A histidine stands out on the sheet that forms this binding site, next to a patch of alanines and glycine and with charged side chains on either flank. The target is a protein from Actinomycetes annotated as a phosphatidylinositol-4-phosphate 5-kinase, possibly a single domain of it, and the binder is a 90-residue helical minibinder.

Target sequence: MTTMRVEYDDVETEDDLRVTHQGKPFTGEVVERAPGGQVVALTTYFEGMEDGPAAEWYPTGERKAEGAVSYGTAIGVHQTWHRNGTLATHDEFDPKGKLLVRRRWDENGAVLEDRTHHG

Starting binder sequence: SLKEELEKNPAARPYLEEVLRYLDNIDKLVEDEEAAREFIRILDAMATAIKSWFVRRKVDRFIMGVYEIRKLGPEERRKALEELIEEFRR

The predicted pose of the binder on its target:
Amino acid sequence: MTTMRVEYDDVETEDDLRVTHQGKPFTGEVVERAPGGQVVALTTYFEGMEDGPAAEWYPTGERKAEGAVSYGTAIGVHQTWHRNGTLATHDEFDPKGKLLVRRRWDENGAVLEDRTHHG
Amino acid sequence: SLKEELEKNPAARPYLEEVLRYLDNIDKLVEDEEAAREFIRILDAMATAIKSWFVRRKVDRFIMGVYEIRKLGPEERRKALEELIEEFRR
Repeated sequence: MTTMRVEYDDVETEDDLRVTHQGKPFTGEVVERAPGGQVVALTTYFEGMEDGPAAEWYPTGERKAEGAVSYGTAIGVHQTWHRNGTLATHDEFDPKGKLLVRRRWDENGAVLEDRTHHG
Repeated sequence: SLKEELEKNPAARPYLEEVLRYLDNIDKLVEDEEAAREFIRILDAMATAIKSWFVRRKVDRFIMGVYEIRKLGPEERRKALEELIEEFRR
């Protein structure tokens, strides 16, 4: 099965937050591009809900964010990076979307936030 | 705009009135360290409640912007914060 990929400008977000393409709940990848054509965001959907991997990049190509969603719910490890490549955030979600760990750093690696949530 | 996306998001809605109240009082965010920390706490709570990857990433980017602005001197901080708020509402 070929994964359908469409542009952000070709989809609609409905009032219930489901994403549609040509009037139908969308399954596939939605990409957003910088003015120069570089992909800067990729979000995966199943039947209109965020489901699967998601990522962002700086317009110059460096990684910016990565994570995964299970049918509308954040799961697992979500990470972002500063433009200089250093880790900016590290979040961990349980399978039900509960935030378990939240860490944030500035561009120099100084800790801005370090929390562990008890289940 | 991020404001409009948050207004449509049921999980973000309980926090949004207070977030907007802080954004309408830029002098406090520039000058009052405790107010800035409380603002970040509210933004973090909102981001934690949001399930959408797309919407939450925008809130987290906004939060990181606030942290970076706090490192600036007062005049630069005000200018940078005004730009961040304009981007939020645009």

All structures and outcomes here came from computation, with nothing measured in an assay.

In the starting design, binder Trp53 lay against that histidine, target His78, while binder Asp44 and Asp60 paired with target arginines and binder Arg61 with target Glu56. Below, residues belong to the binder unless marked as the target's, and each variant was built on the current lead and compared with it.

## Variant 1: positions 57 and 68

R57K/E68Y left predicted affinity about the same, so the starting design remained the current lead. Arg57 had rested against target Glu56 and Thr80, whereas lysine met target Ala65. Tyr68 removed a negative charge near target Glu107 but hardly engaged that residue.

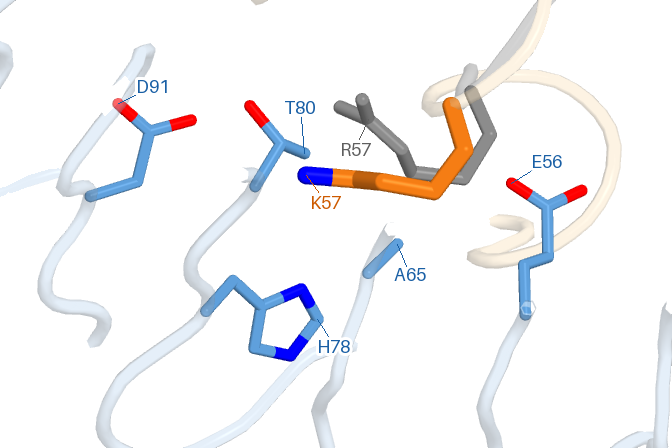
R57K near target Glu56, Ala65 and Thr80, with the old side chain gray, the new one orange and target residues blue. The close-ups each come from a single predicted structure, whose polar contacts are dashed; the text counts only contacts that most of the models share.

## Variant 2: positions 9 and 61

N9F/R61Y was computed to be favorable and became the current lead. Loop residue Asn9 had only grazed target Leu17, and phenylalanine settled against it, a natural hydrophobic pairing. In helix 5, Tyr61 replaced the salt bridge to target Glu56 with a hydrogen bond and lay along target Lys64, removing a like-charge encounter. Either mutation could have supplied the gain.

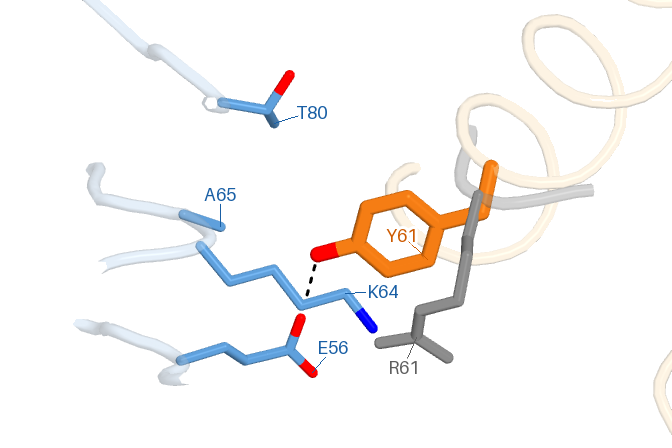
R61Y beside target Glu56 and Lys64.

## Variant 3: position 48

T48N was computed to be neutral and was not kept. Threonine and asparagine alike only brushed target Leu99, suggesting that this helix 4 position contributed little.

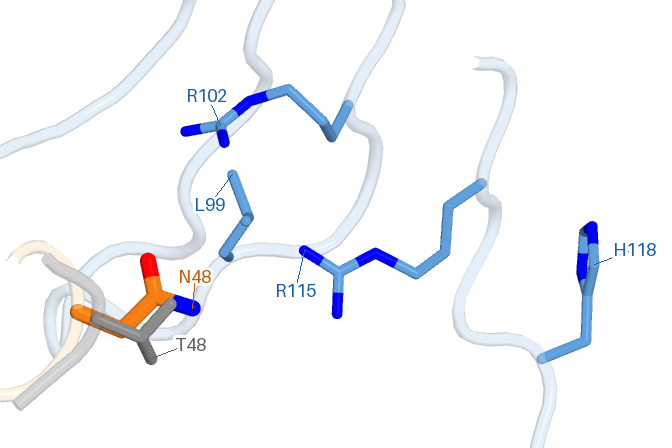
T48N near target Leu99 and Arg102.

## Variant 4: positions 9, 41, 51 and 64

With F9R/R41A/K51A/M64V, predicted affinity was much lower. Arg9 still reached target Leu17, but brought a charge to a hydrophobic partner. The short, branched Val64 lost methionine's close fit against target Arg104, and the alanines replaced side chains with only marginal contacts. Tyr67 also lost its hydrogen bond to target Glu113. No single mutation could be blamed.

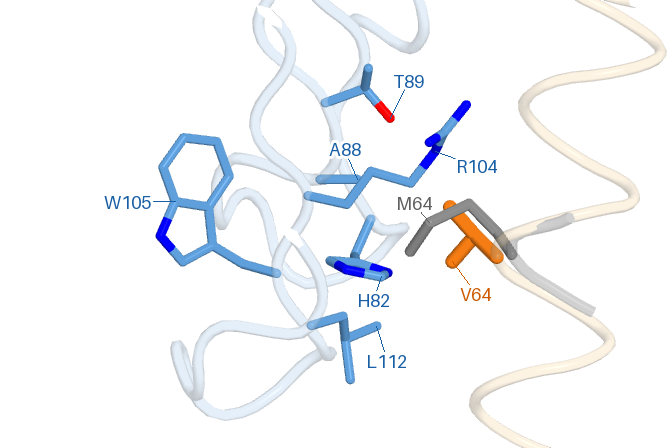
M64V among target His82, Thr89 and Arg104.

## Variant 5: position 53

W53K alone was computed to be strongly unfavorable, and the binder could no longer be placed reliably. Tryptophan had covered target Ala54, Ala55, Ala65 and Val69 and hydrogen-bonded to target His78. A flexible, charged lysine probably could not replace a broad ring on this largely nonpolar patch.

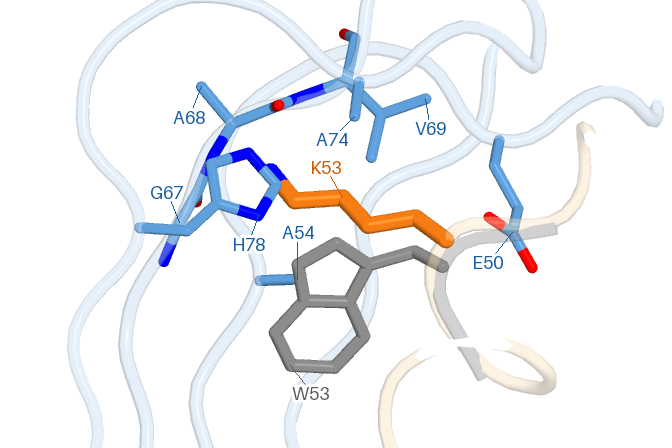
W53K laid onto the earlier design's pose, with target Ala54, Val69 and His78.

## Variant 6: positions 44, 51, 56 and 71

Predicted affinity was lower for D44E/K51R/R56Y/K71I. Arg51 gained a hydrogen bond to target Thr73, and Tyr56 bonded to target Asp91 and Arg102. However, Glu44 shifted a salt bridge from target Arg104 to target Arg115, Ile71 gave up the one to target Asp106, and Trp53 lost contact with target Ala55 and Ala65. The losses apparently outweighed the new polar contacts.

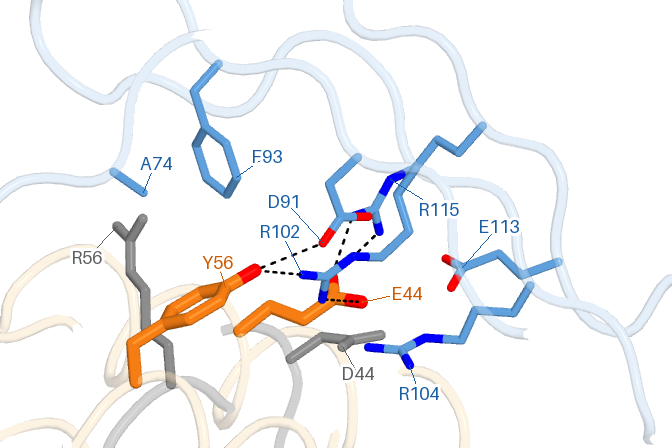
D44E and R56Y with target Asp91, Phe93, Arg102, Arg104 and Arg115.

## Variant 7: positions 54, 57, 60 and 87

F54E/R57K/D60L/E87K was computed to be highly unfavorable, leaving no dependable model of the complex. Leu60 could not keep aspartate's salt bridge to target Arg104, and Glu54 may have been repelled by target Glu50. Arg57, then paired with target Glu56, changed too, while position 87 had made no lasting contact.

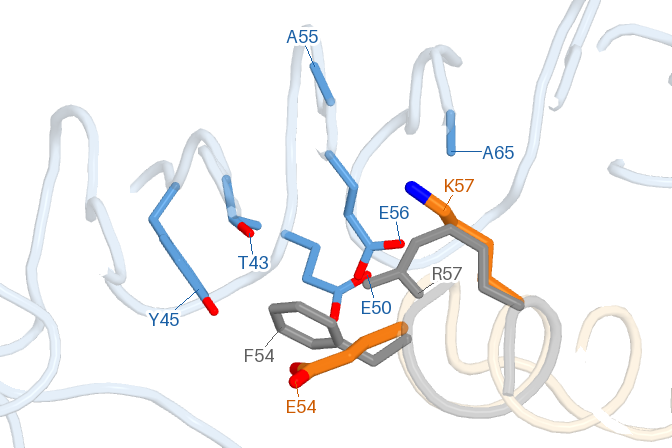
R57K and F54E laid onto the earlier design's pose, near target Glu50 and Glu56.

## Variant 8: positions 4, 53, 54 and 61

For E4A/W53F/F54P/Y61R, predicted affinity was far lower and the binding geometry uncertain. Phenylalanine offered a smaller ring without tryptophan's hydrogen bond to target His78, and proline may have distorted the start of helix 5. These possibilities could not be separated from the changes at positions 4 and 61.

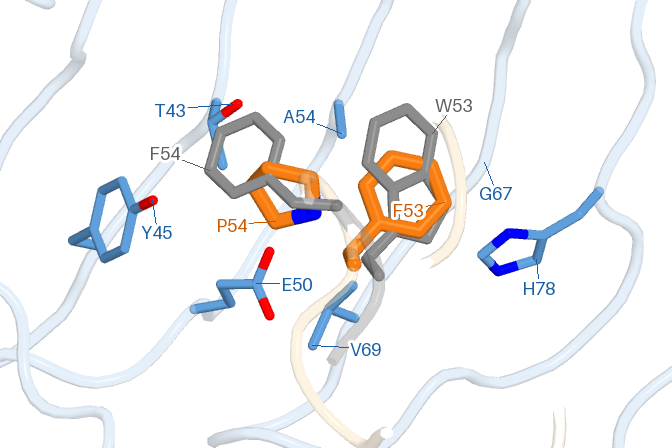
W53F and F54P near target Thr43, Glu50 and His78.

## Variant 9: position 54

F54K gave higher predicted affinity and joined N9F/R61Y in the current lead. Both side chains only skimmed target Thr43 and Glu50, with lysine also approaching target Tyr8 and Tyr45, so the contacts did not explain the gain. A positive charge may simply have suited the acidic surroundings.

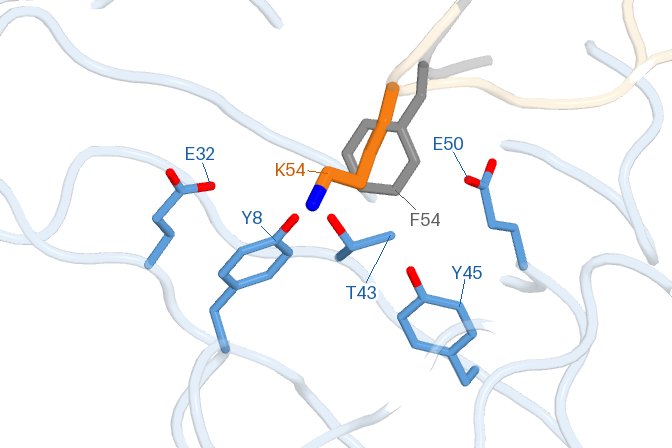
F54K with target Tyr8, Glu32, Thr43, Tyr45 and Glu50.

## Variant 10: positions 52, 64, 67 and 68

S52K/M64S/Y67M/E68Y was computed to be very unfavorable, and no trustworthy pose emerged. The mutations removed the hydroxyls through which Ser52 and Tyr67 could bond to target Glu50 and Glu113, respectively, along with the methionine resting on target Arg104. Any of these losses might have mattered.

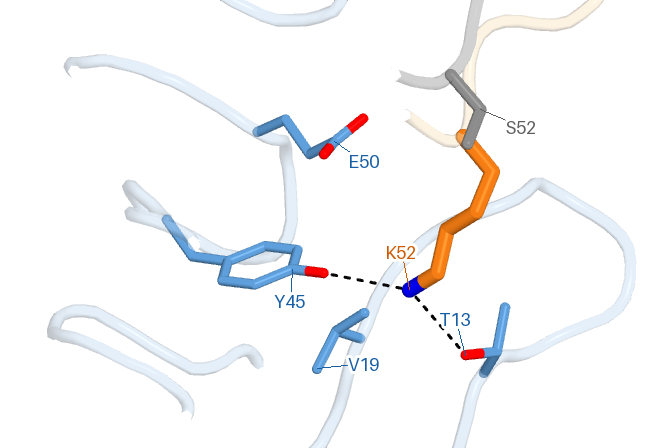
S52K near target Tyr45 and Glu50.

## Variant 11: positions 4, 48, 49 and 61

Predicted affinity was higher with E4A/T48N/A49E/Y61R, and all four mutations were carried forward. Arg61 restored the original salt bridge to target Glu56, although it again sat near the positive target Lys64. Asn48 made glancing contact with target Leu99 and Arg102, and Asp44 gained packing against the latter. Positions 4 and 49 stayed clear of the target. The salt bridge was a plausible contributor, but was never tested alone.

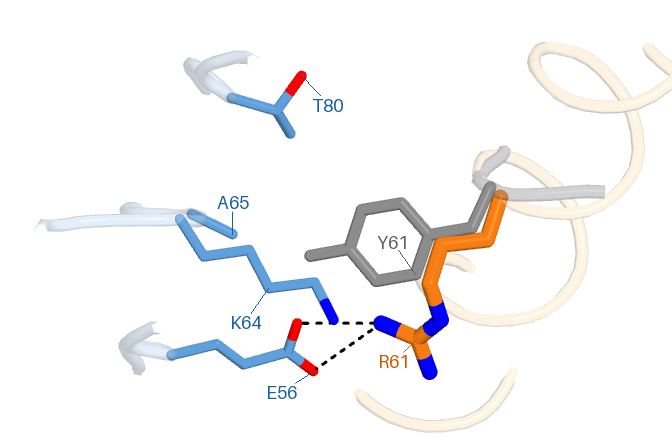
Y61R beside target Glu56 and Lys64.

## Variant 12: positions 52, 54, 56 and 67

S52Y/K54M/R56M/Y67I had much lower predicted affinity, with the binder's placement unresolved. Ser52 had bonded to target Glu50 and, through its backbone, to target Gly72, in a spot where tyrosine may have been too bulky. The variant also removed two positive charges and the Tyr67 hydroxyl that had reached target Glu113.

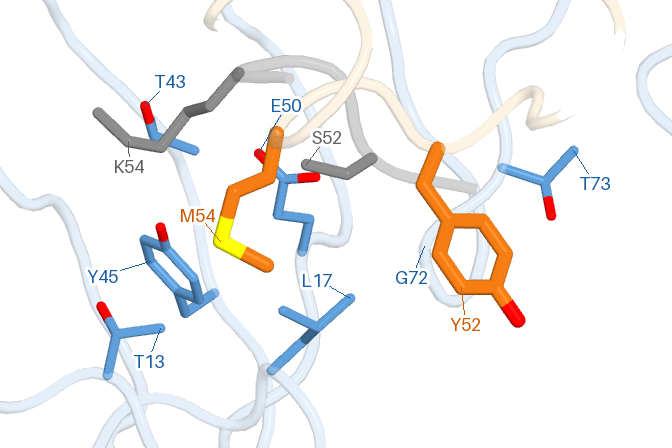
K54M and S52Y near target Thr43, Glu50 and Gly72.

## Variant 13: positions 41, 48, 57 and 67

The combination R41L/N48F/R57M/Y67A was computed to be strongly unfavorable. Phe48 and Met57 found packing against target Lys98 and Glu56, respectively, while Leu41 remained peripheral. Ala67, however, lost tyrosine's hydrogen bond to target Glu113 and most of its contact with target Leu112, and Asp60 no longer paired with target Arg104. Those losses probably dominated.

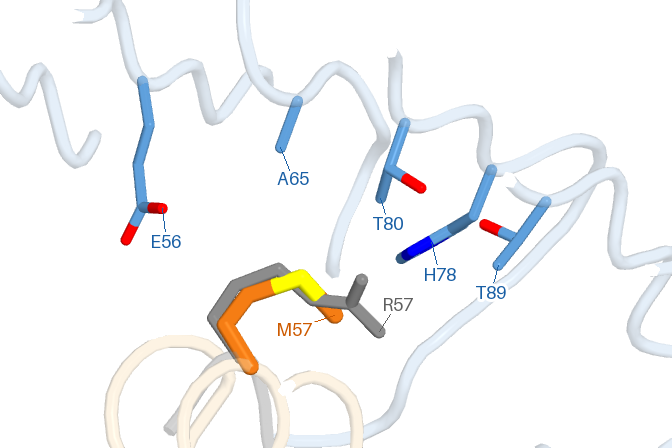
R57M with target Glu56, Ala65 and Thr80.

## Variant 14: positions 53 and 67

Predicted affinity was far lower after W53K/Y67F, and the complex could not be modelled with confidence. Phe67 lacked the hydroxyl for target Glu113, but its cost was unclear, since W53K alone had produced a similar result.

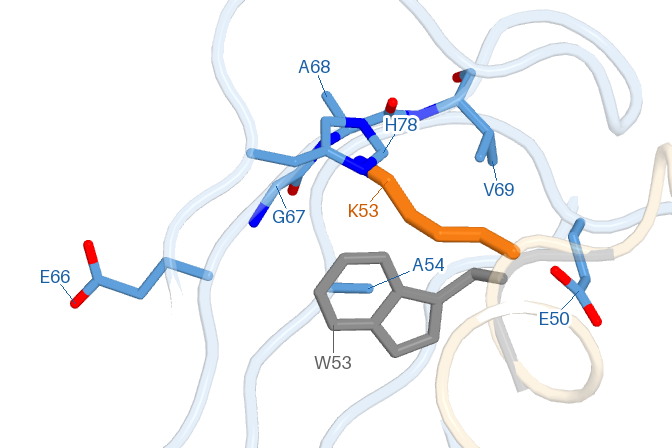
W53K laid onto the earlier design's pose, with target Ala54, Gly67 and His78.

## Variant 15: positions 9, 41, 51 and 53

F9N/R41K/K51R/W53Y was computed to be unfavorable by a wide margin. Tyr53 still met target Ala54 and His78 and reached target Val69, but left target Ala65, Glu66 and Gly67. Asn9 lost target Leu17, Arg51 sat more loosely by target Gly72, and Lys41 made no stable contact. Poorer packing at both aromatic positions was a likely cause.

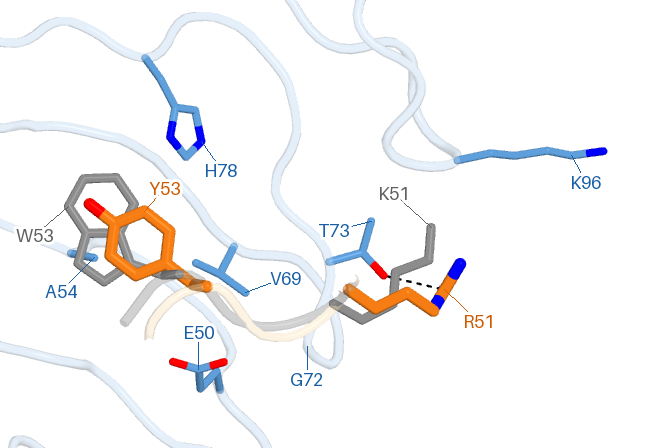
W53Y and K51R near target Ala54, Val69, Gly72 and His78.

## Variant 16: position 9

With F9N alone, predicted affinity was lower, so the current lead kept Phe9. Asparagine scarcely reached target Leu17, and neighboring Lys8 lost its contact there too. This reversal isolated the value of phenylalanine and suggested that the larger drop in variant 15 involved other mutations as well.

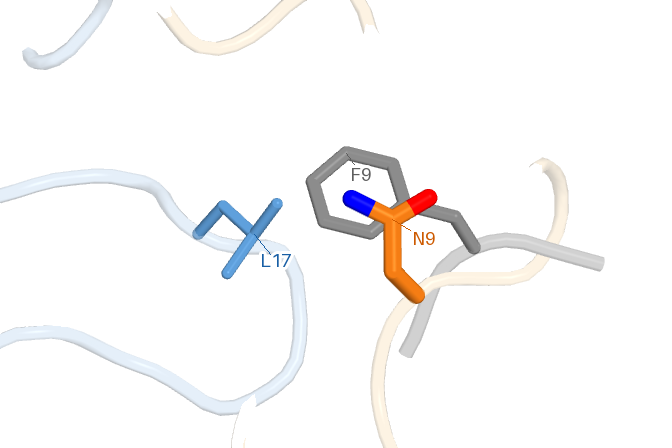
F9N beside target Leu17.

## The final design and what the target wants

The best design was variant 11, with predicted affinity far higher than at the start. It carried E4A/N9F/T48N/A49E/F54K, position 61 having returned to arginine.

Final binder sequence: SLKAELEKFPAARPYLEEVLRYLDNIDKLVEDEEAAREFIRILDAMANEIKSWKVRRKVDRFIMGVYEIRKLGPEERRKALEELIEEFRR

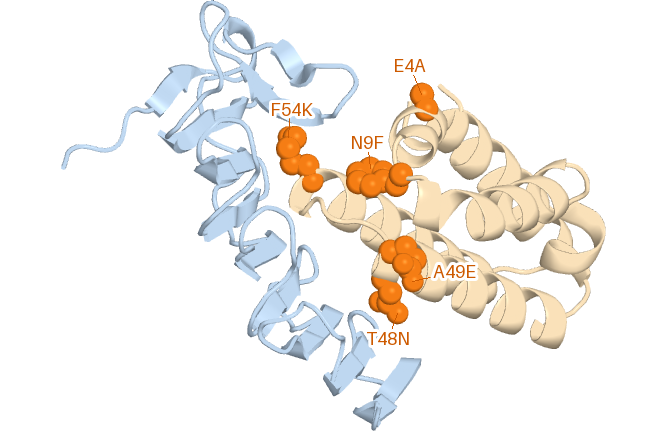
The final complex, with the target pale blue, the binder pale orange and side chains that differ from the start as orange spheres.

The predictions favored tryptophan at binder position 53, spread over target His78 and its small neighbors, and phenylalanine at position 9 against target Leu17. They also preferred lysine to phenylalanine at position 54, near target Thr43 and Glu50. Single mutations supported each of these choices.

Less direct evidence favored a small hydrogen-bonding residue at 52 for target Glu50, aspartates at 44 and 60 facing the target's Arg102 and Arg104 patch, and methionine at 64 against target Arg104. The same held for tyrosine at 67, spanning target Leu112 and Glu113, and lysine at 71 for target Asp106. Both arginine and tyrosine at 61 engaged target Glu56 in improved designs.

The changes most clearly disfavored were lysine at 53 and asparagine at 9. Every variant that put a smaller ring at 53 or replaced Ser52, Asp60, Met64 or Tyr67 also had much lower predicted affinity, although each carried other mutations too.